# A nanobody against an archaeal Pcc1-like subunit

An arginine stands out from a helix of the target, the Pcc1-like subunit of an archaeal KEOPS complex, with more arginines on nearby turns and a β-strand alongside. The binder was a 119-residue nanobody (VHH), numbered sequentially along its chain rather than by an antibody scheme. Every structure here was computed, and every change in binding was a prediction from the modelled interface, with nothing measured.

Target sequence: MKPESQLTFSFETHTEAAALGSVLRPEIKSDSRVKTMLEIKDSQLLLTINATDRNAFRSTVNSYARWIRLYEDIGGIE

Starting nanobody: QVQLVESGGGLVQAGGSLRLSCAASGIISSILEIGWYRQAPGKERELVAGILWVGSYTYYADSVKGRFTISRDNAKNTVYLQMNSLKPEDTAVYYCAADVDSPDNDQYWGQGTQVTVSS

Predicted complex (target, then binder):
């Protein structure tokens, strides 16, 4: 098992981190292949992803990357 | 289609530093993230670090956290892996891979670059 990774998103303000967190939290899912946790610390959003294999990890990270790209396209992060 | 070319590998003494480069070309707008992987002889290929193409969001394997830094130069469409405090255990062929926004979650790989860390 493992890949285990923590995605760290750093922002200028806590408000920006919390805004992305609010968008991502409803999309946070865990199943038998992937466990995902979201935390907000100061002006950082921490997304911890534990997956049983590399493909499950890739799929999960790519799904969040698509969400982040959409969020940035509509002006949510800047 | 995305093409990746790695460079910067070599022989280095333990405690030394190397910077790997991954130059991307092709349909750059399709890239979701670029990751660095490594494979030592007789071992499985393992994730080392990754960077999302949007923003400056990065992640690292525990074994390299604090020693390796991934970064991106948007003007050159190039991702770097700065490797500091190298250990013999870091000896491997290092590959970059691009995950693209496609229905099949397509992934494109470079040719690899050898990093050898001597005691």
């Amino acid at each position: 098992m493992k890949p285990e990774s923590q995605l760290t998103f750093s922002f200028e303000t806590h408000t920006e981190a919390a805004a992305l967190g609010s968008v991502l939290r409803p999309e946070i899912k865990s199943d038998s292949r992937v466990k995902t946790m979201l935390e907000i610390k100061d002006s950082q959003l921490l997304l911890t992803i534990n997956a049983t294999d590399r493909n499950a990890f890739r799929s999960t990270v790519n799904s969040y990357a698509r969400w982040i790209r959409l969020y940035e396209d509509i002006g949510g992060i800047e | 289609q995305v093409q990746l070319v790695e460079s910067g590998g070599g022989l280095v003494q333990a405690g030394g530093s190397l910077r790997l480069s991954c130059a991307a070309s092709g349909i750059i707008s399709s890239i979701l993230e670029i990751g660095w992987y490594r494979q030592a002889p007789g071992k499985e290929r393992e994730l080392v670090a990754g960077i999302l193409w949007v923003g400056s969001y990065t992640y690292y394997a525990d074994s390299v956290k604090g020693r390796f830094t991934i970064s991106r130069d948007n003007a050159k469409n190039t991702v770097y892996l700065q490797m500091n405090s190298l250990k013999p255990e870091d000896t491997a062929v290092y590959y970059c891979a691009a995950d693209v926004d496609s229905p099949d979650n397509d992934q494109y790989w470079g040719q690899g670059t050898q990093v050898t860390v001597s005691s």

Each variant was built on and compared with the parent sequence, meaning the best design up to that point. The starting nanobody could not be placed on the target with confidence.

## The binder's CDR loops

S29V/Y59E, in CDR1 and CDR2, underperformed in silico. It replaced a small hydroxyl side chain with a branched hydrocarbon and an aromatic ring with an acid. Neither parent nor variant had a reliable pose, so no contact could explain the result.

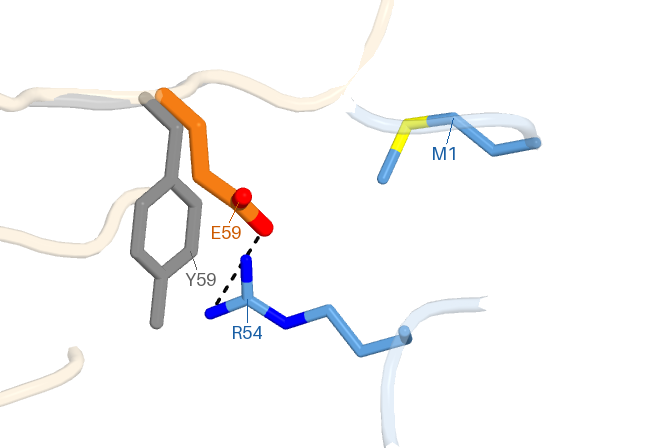
Y59E near target Met1 and Arg54, with the old binder laid onto the new pose; in close-ups the old side chain is gray, the new one orange and the target's residues blue. Each close-up shows one of several predicted models, with close polar atoms joined by dashes; the text counts only contacts that most of the models share.

Y57R/D99L also underperformed the parent sequence. Adding a positive charge to CDR2 and removing a negative one from CDR3 made the nanobody more basic, and its position on the target remained uncertain.

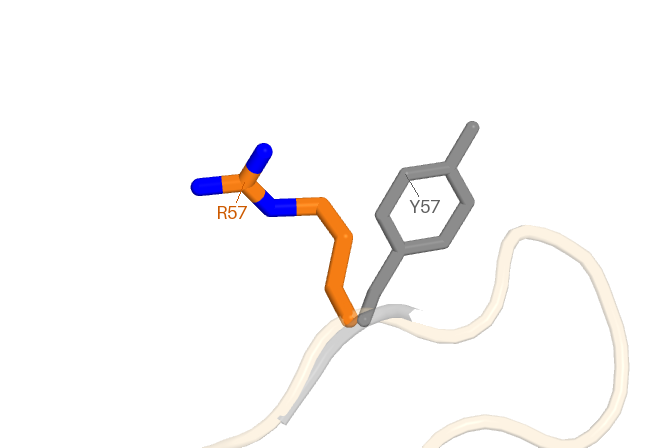
Y57R, with the old binder laid onto the new pose and no target residue close enough to draw.

With L32V/L52I, the design underperformed in silico. Both mutations were conservative, exchanging a leucine in CDR1 or CDR2 for a β-branched hydrophobic residue, and no dependable complex emerged.

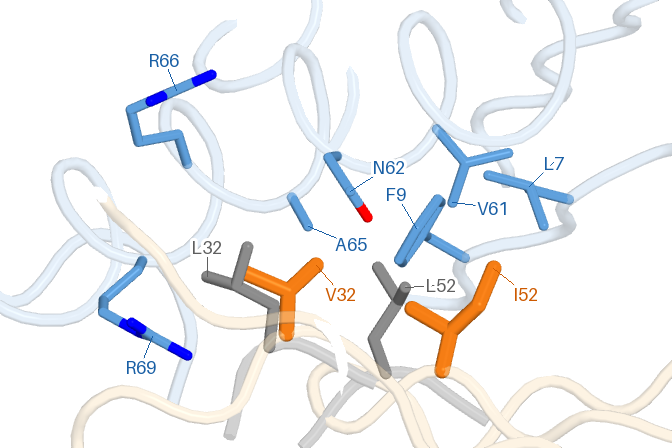
L32V/L52I among target Leu7, Phe9, Val61, Asn62, Ala65, Arg66 and Arg69.

Y59K, on its own, underperformed. Lysine put a flexible, positively charged chain where CDR2 had carried a ring, but the docking was too uncertain to show why this mattered.

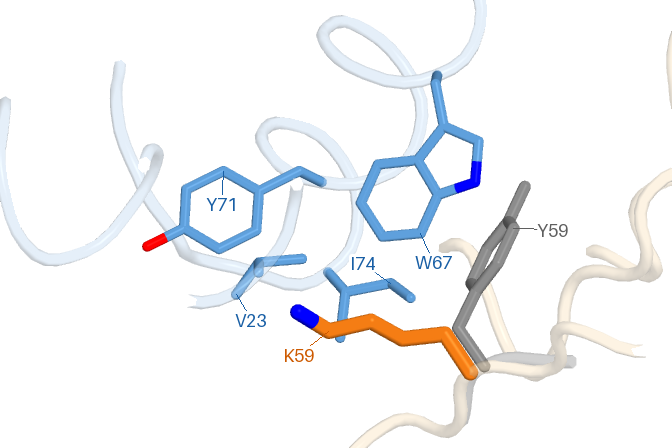
Y59K near target Val23, Trp67, Tyr71 and Ile74, with the old binder laid onto the new pose.

Y57F/D99Y underperformed in the prediction. The CDR2 ring lost its hydroxyl and the CDR3 acid gave way to an aromatic residue, again without a settled binding mode.

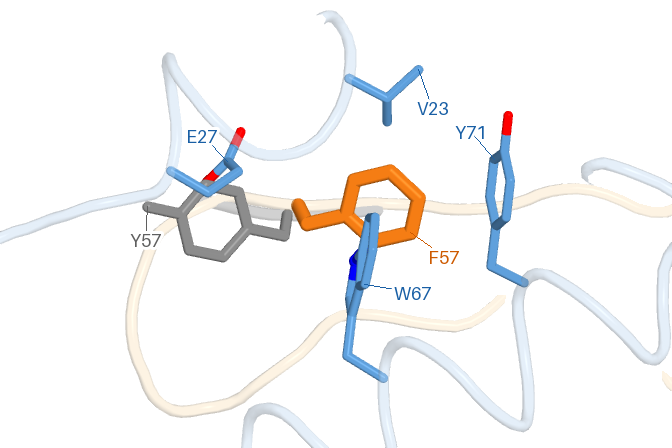
Y57F near target Val23, Glu27, Trp67 and Tyr71, with the old binder laid onto the new pose.

The parent sequence outperformed E33R/Y57W in silico. This variant reversed a charge in CDR1 and enlarged a ring in CDR2, and it offered no trustworthy contacts to interpret.

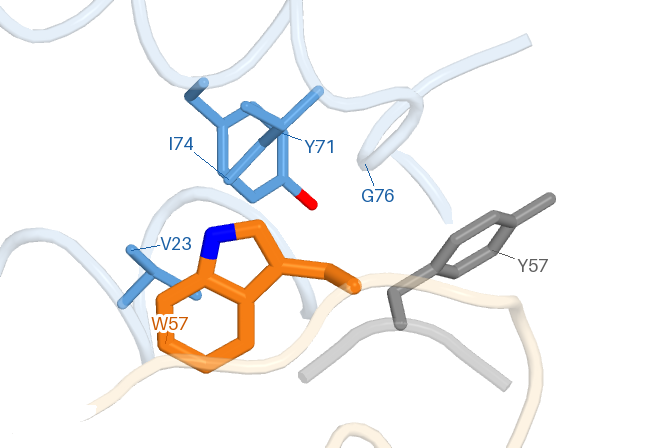
Y57W near target Val23, Tyr71, Ile74 and Gly76, with the old binder laid onto the new pose.

T58I/D101F underperformed as well. A polar residue in CDR2 and an acidic one in CDR3 both became hydrophobic, and the orientation of the nanobody stayed unresolved.

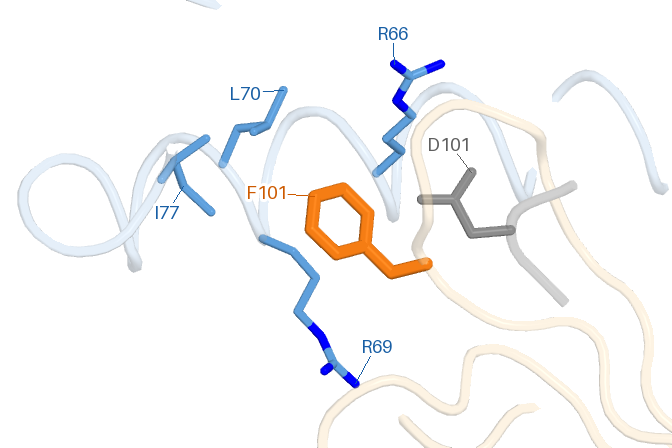
D101F beside target Arg66, Arg69, Leu70 and Ile77.

The single mutation N105I underperformed in silico. Isoleucine took away a CDR3 side chain's ability to form hydrogen bonds, although without a credible pose no particular bond could be blamed.

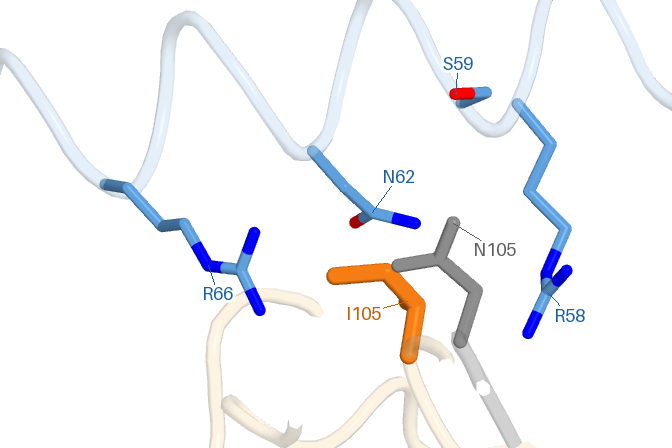
N105I beside target Arg58, Ser59, Asn62 and Arg66.

L52P/G55S underperformed its parent. Both mutations narrowed the backbone conformations open to CDR2, as proline is rigid and serine less permissive than glycine. The placement was too doubtful to test that explanation.

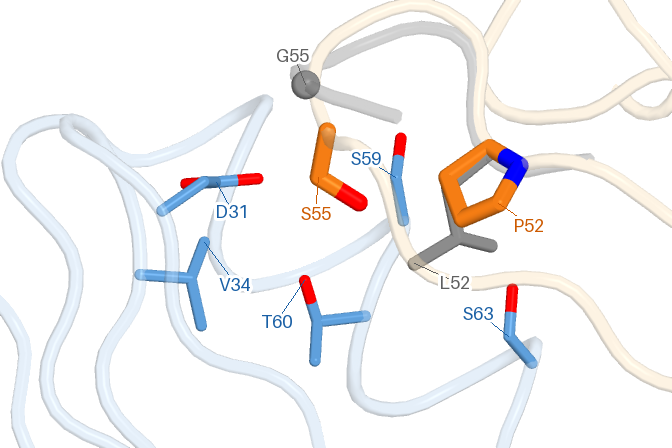
L52P/G55S near target Asp31, Val34, Ser59, Thr60 and Ser63, with the old binder laid onto the new pose.

G55D likewise underperformed in silico. It put an acid in place of the same CDR2 glycine and gave no convincing pose. The starting nanobody remained the parent sequence.

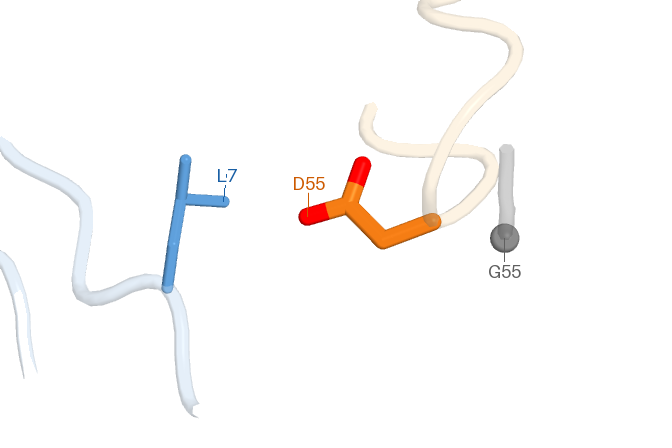
G55D near target Leu7, with the old binder laid onto the new pose.

## Around the target's Arg58 and Asn62

S29W/Q107E outperformed the parent sequence in silico, and the complex now had a pose that could be read. In CDR3, the binder's Glu107 formed a salt bridge with target Arg54 and lay against Arg58. In CDR1, its Trp29 made no consistent contact with the target.

Glutamate is nearly the shape of glutamine but carries a negative charge, which suits neighbouring arginines. That made Glu107 a plausible contributor, though the mutations were never separated and the tryptophan could have acted through the shape of its loop. Both were carried forward.

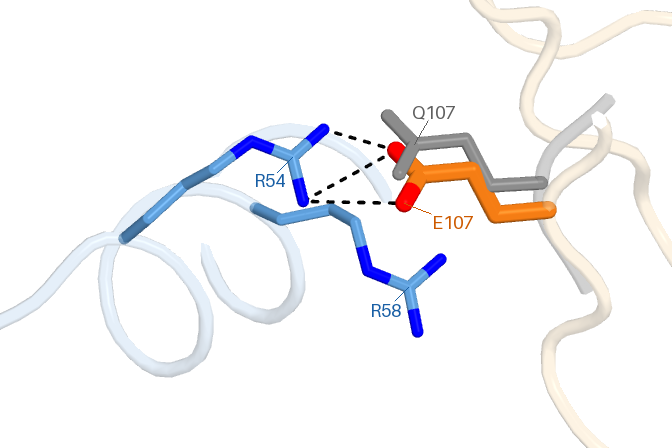
Q107E with target Arg54 and Arg58.

E33Q/D106E outperformed that new parent in the prediction. The binder's Glu33 had only grazed target Arg58, Val61 and Asn62, whereas Gln33 packed against Val61 and hydrogen-bonded to Asn62. At binder position 106, in CDR3, the old and new acids alike just brushed Arg58.

A neutral amide is easier to bury next to a valine than a carboxylate, and it can both donate and accept hydrogen bonds. This suggested that the spot favored a neutral polar group despite the arginine nearby, although the gain belonged to the pair. Both mutations joined the parent sequence.

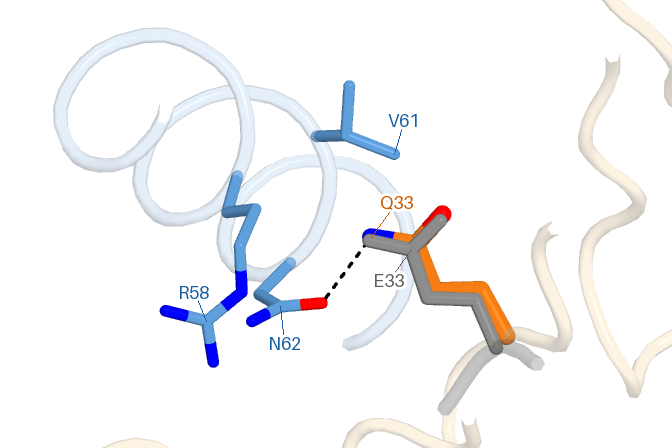
E33Q with target Arg58, Val61 and Asn62.

## The target's strand and the middle of its helix

Y57G/N105D outperformed its parent in silico by a wide margin. In CDR2, the binder's Tyr57 had rested on Phe9 of the target strand, while Gly57 only skimmed Leu7, Thr8 and Phe9. In CDR3, Asn105 had hydrogen-bonded to target Arg66 and made a backbone hydrogen bond with Arg58. Asp105 kept the backbone bond, formed a salt bridge with Arg66 and packed against Asn62.

Other contacts shifted too. The binder's Trp29 gained a backbone hydrogen bond with target Arg69, its Tyr59 settled against Val61, and its framework Leu47 lost contact with target Phe57. Aspartate probably strengthened the predicted attraction to Arg66, and removing the ring may have let CDR2 fit differently along the strand. Their shares could not be separated, and both mutations were kept.

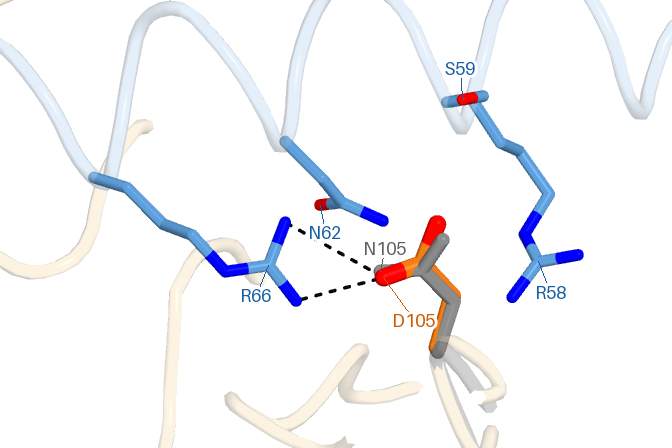
N105D with target Arg58, Ser59, Asn62 and Arg66.

D99F underperformed severely in silico. The binder's Asp99, in CDR3, had formed a salt bridge with target Arg58 while both packing against and hydrogen-bonding to Asn62. Phenylalanine could supply neither polar interaction, and the nanobody adopted a different pose, with Phe99 against target Ser22.

The small acid therefore appeared to anchor the binding mode. The earlier variants with leucine or tyrosine here were consistent with that inference, but each had carried a second mutation and lacked a reliable pose. Asp99 stayed.

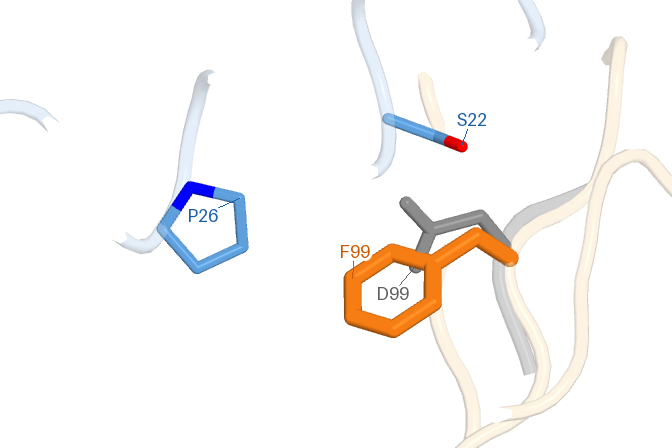
D99F near target Ser22 and Pro26, with the old binder laid onto the new pose.

## Around the target's Arg66 and Arg69

S30Q performed about level with the parent sequence in silico. The binder's Ser30, in CDR1, had made only glancing contact with target Arg69, and the longer glutamine did no more. The position seemed to lie at the rim of the interface, where either polar residue would serve. The parent was unchanged.

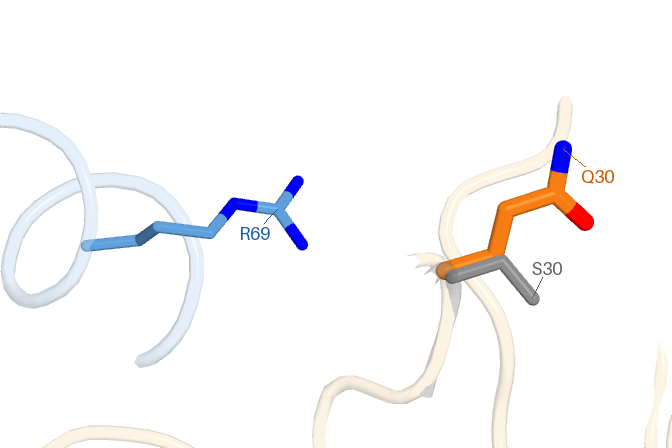
S30Q with target Arg69.

S56R/D101W underperformed in the prediction. In CDR2, the binder's Ser56 had lightly touched target Thr8 and Phe9, and Arg56 extended that loose contact to Ser10, Phe11 and Glu78. In CDR3, Asp101 had packed against target Arg66 and formed a salt bridge with it. Trp101 lay across Arg66, Arg69 and Leu70 without the salt bridge, and the binder's Asp105 lost its packing against Asn62.

The larger side chains reached more of the target, yet this apparently did not make up for the lost charge pair. The earlier variant with phenylalanine at 101 had also underperformed, but neither isolated that position. Both mutations were dropped.

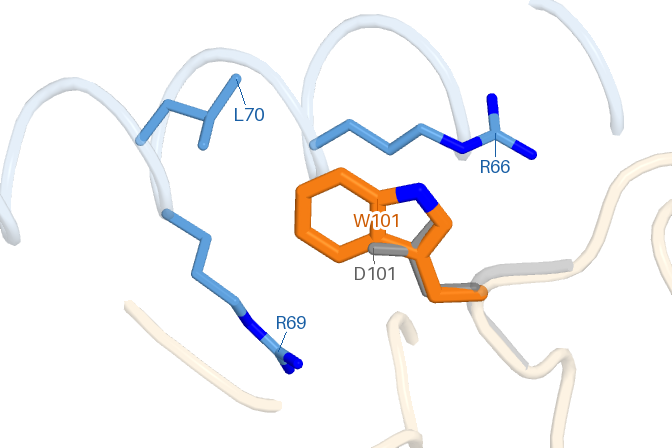
D101W with target Arg66, Arg69 and Leu70.

With D105G, the nanobody underperformed its parent in silico. Glycine preserved the backbone hydrogen bond with target Arg58 but gave up the salt bridge with Arg66 and the packing against Asn62. The binder's Ser102 also lost a backbone hydrogen bond with Arg66.

This single mutation indicated that the Asp105 side chain mattered to predicted binding, perhaps both by pairing with the arginine and by steadying CDR3. Isoleucine, which also lacks a polar group, had underperformed here in the starting background. The aspartate was retained.

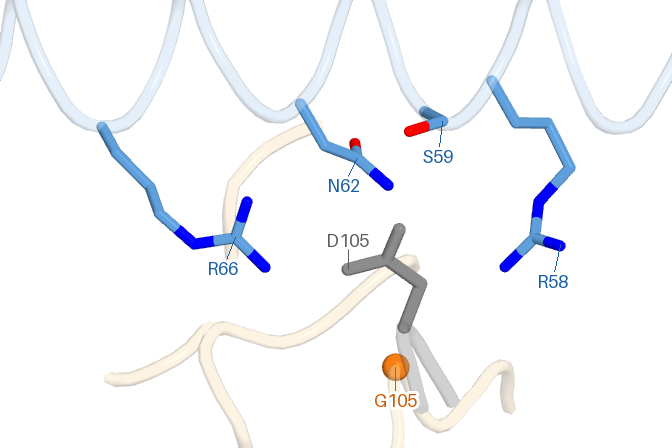
D105G with target Arg58, Ser59, Asn62 and Arg66.

V54Y outperformed the parent sequence in silico. In CDR2, the binder's Val54 had packed against target Arg69 and Glu72, while Tyr54 packed against Arg69 alone. The binder's Asp101 gained packing and a salt bridge with Arg69, and its Trp29 and Ile31 lost their backbone hydrogen bonds with that residue.

An aromatic ring offers a broad face to an arginine side chain. The tyrosine may have held Arg69 where Asp101 could reach it, an exchange that seemed to outweigh the lost CDR1 bonds. The mutation was kept.

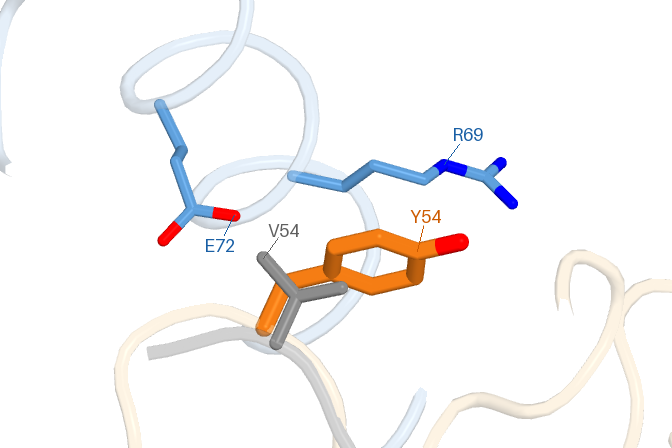
V54Y with target Arg69 and Glu72.

## The whole interface

The V54Y variant was the best design overall. It carried S29W/E33Q/V54Y/Y57G/N105D/D106E/Q107E, far outperformed the starting nanobody in silico, and had a confidently predicted interface.

Final nanobody: QVQLVESGGGLVQAGGSLRLSCAASGIIWSILQIGWYRQAPGKERELVAGILWYGSGTYYADSVKGRFTISRDNAKNTVYLQMNSLKPEDTAVYYCAADVDSPDDEEYWGQGTQVTVSS

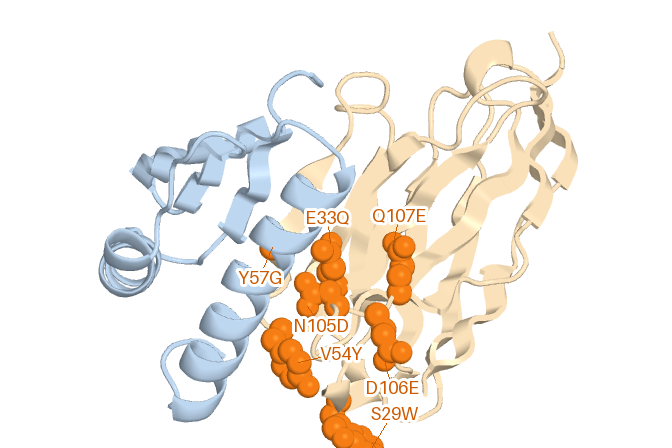
The final complex, with the target pale blue, the binder pale orange and the side chains that differ from the start as orange spheres.

The predictions favored, above all, acidic CDR3 side chains facing the target's arginine-rich helix. In the final model, the binder's Asp99 and Glu107 formed salt bridges with target Arg58, Asp105 with Arg66, and Asp101 with Arg66 and Arg69. Single mutations supported Asp99 and Asp105 most directly. Target Asn62 suited hydrogen-bonding partners, supplied by the binder's Gln33, Asp99 and Asp105.

Around this polar core, the models favored neutral packing residues. The binder's Tyr54 lay against target Arg69, Gln33 against Val61, Leu32 against Asn62, Ala65 and Arg66, and framework Tyr37 against Arg54. In CDR2, Leu52 covered target Phe9 and Ala65, and Tyr59 covered Leu7 and Phe57. Backbone hydrogen bonds joined binder Thr58 to target Thr8 and binder Gly55 to Glu72, and the favored loop had glycine at position 57 too.

The predictions argued against trading the CDR3 aspartates for bulky hydrophobic residues, or stripping the side chain from position 105. More tentatively, they disfavored added positive charge and replacing Gly55. They favored acids within reach of an arginine, a neutral amide beside the target's Val61, and an aromatic ring against its Arg69.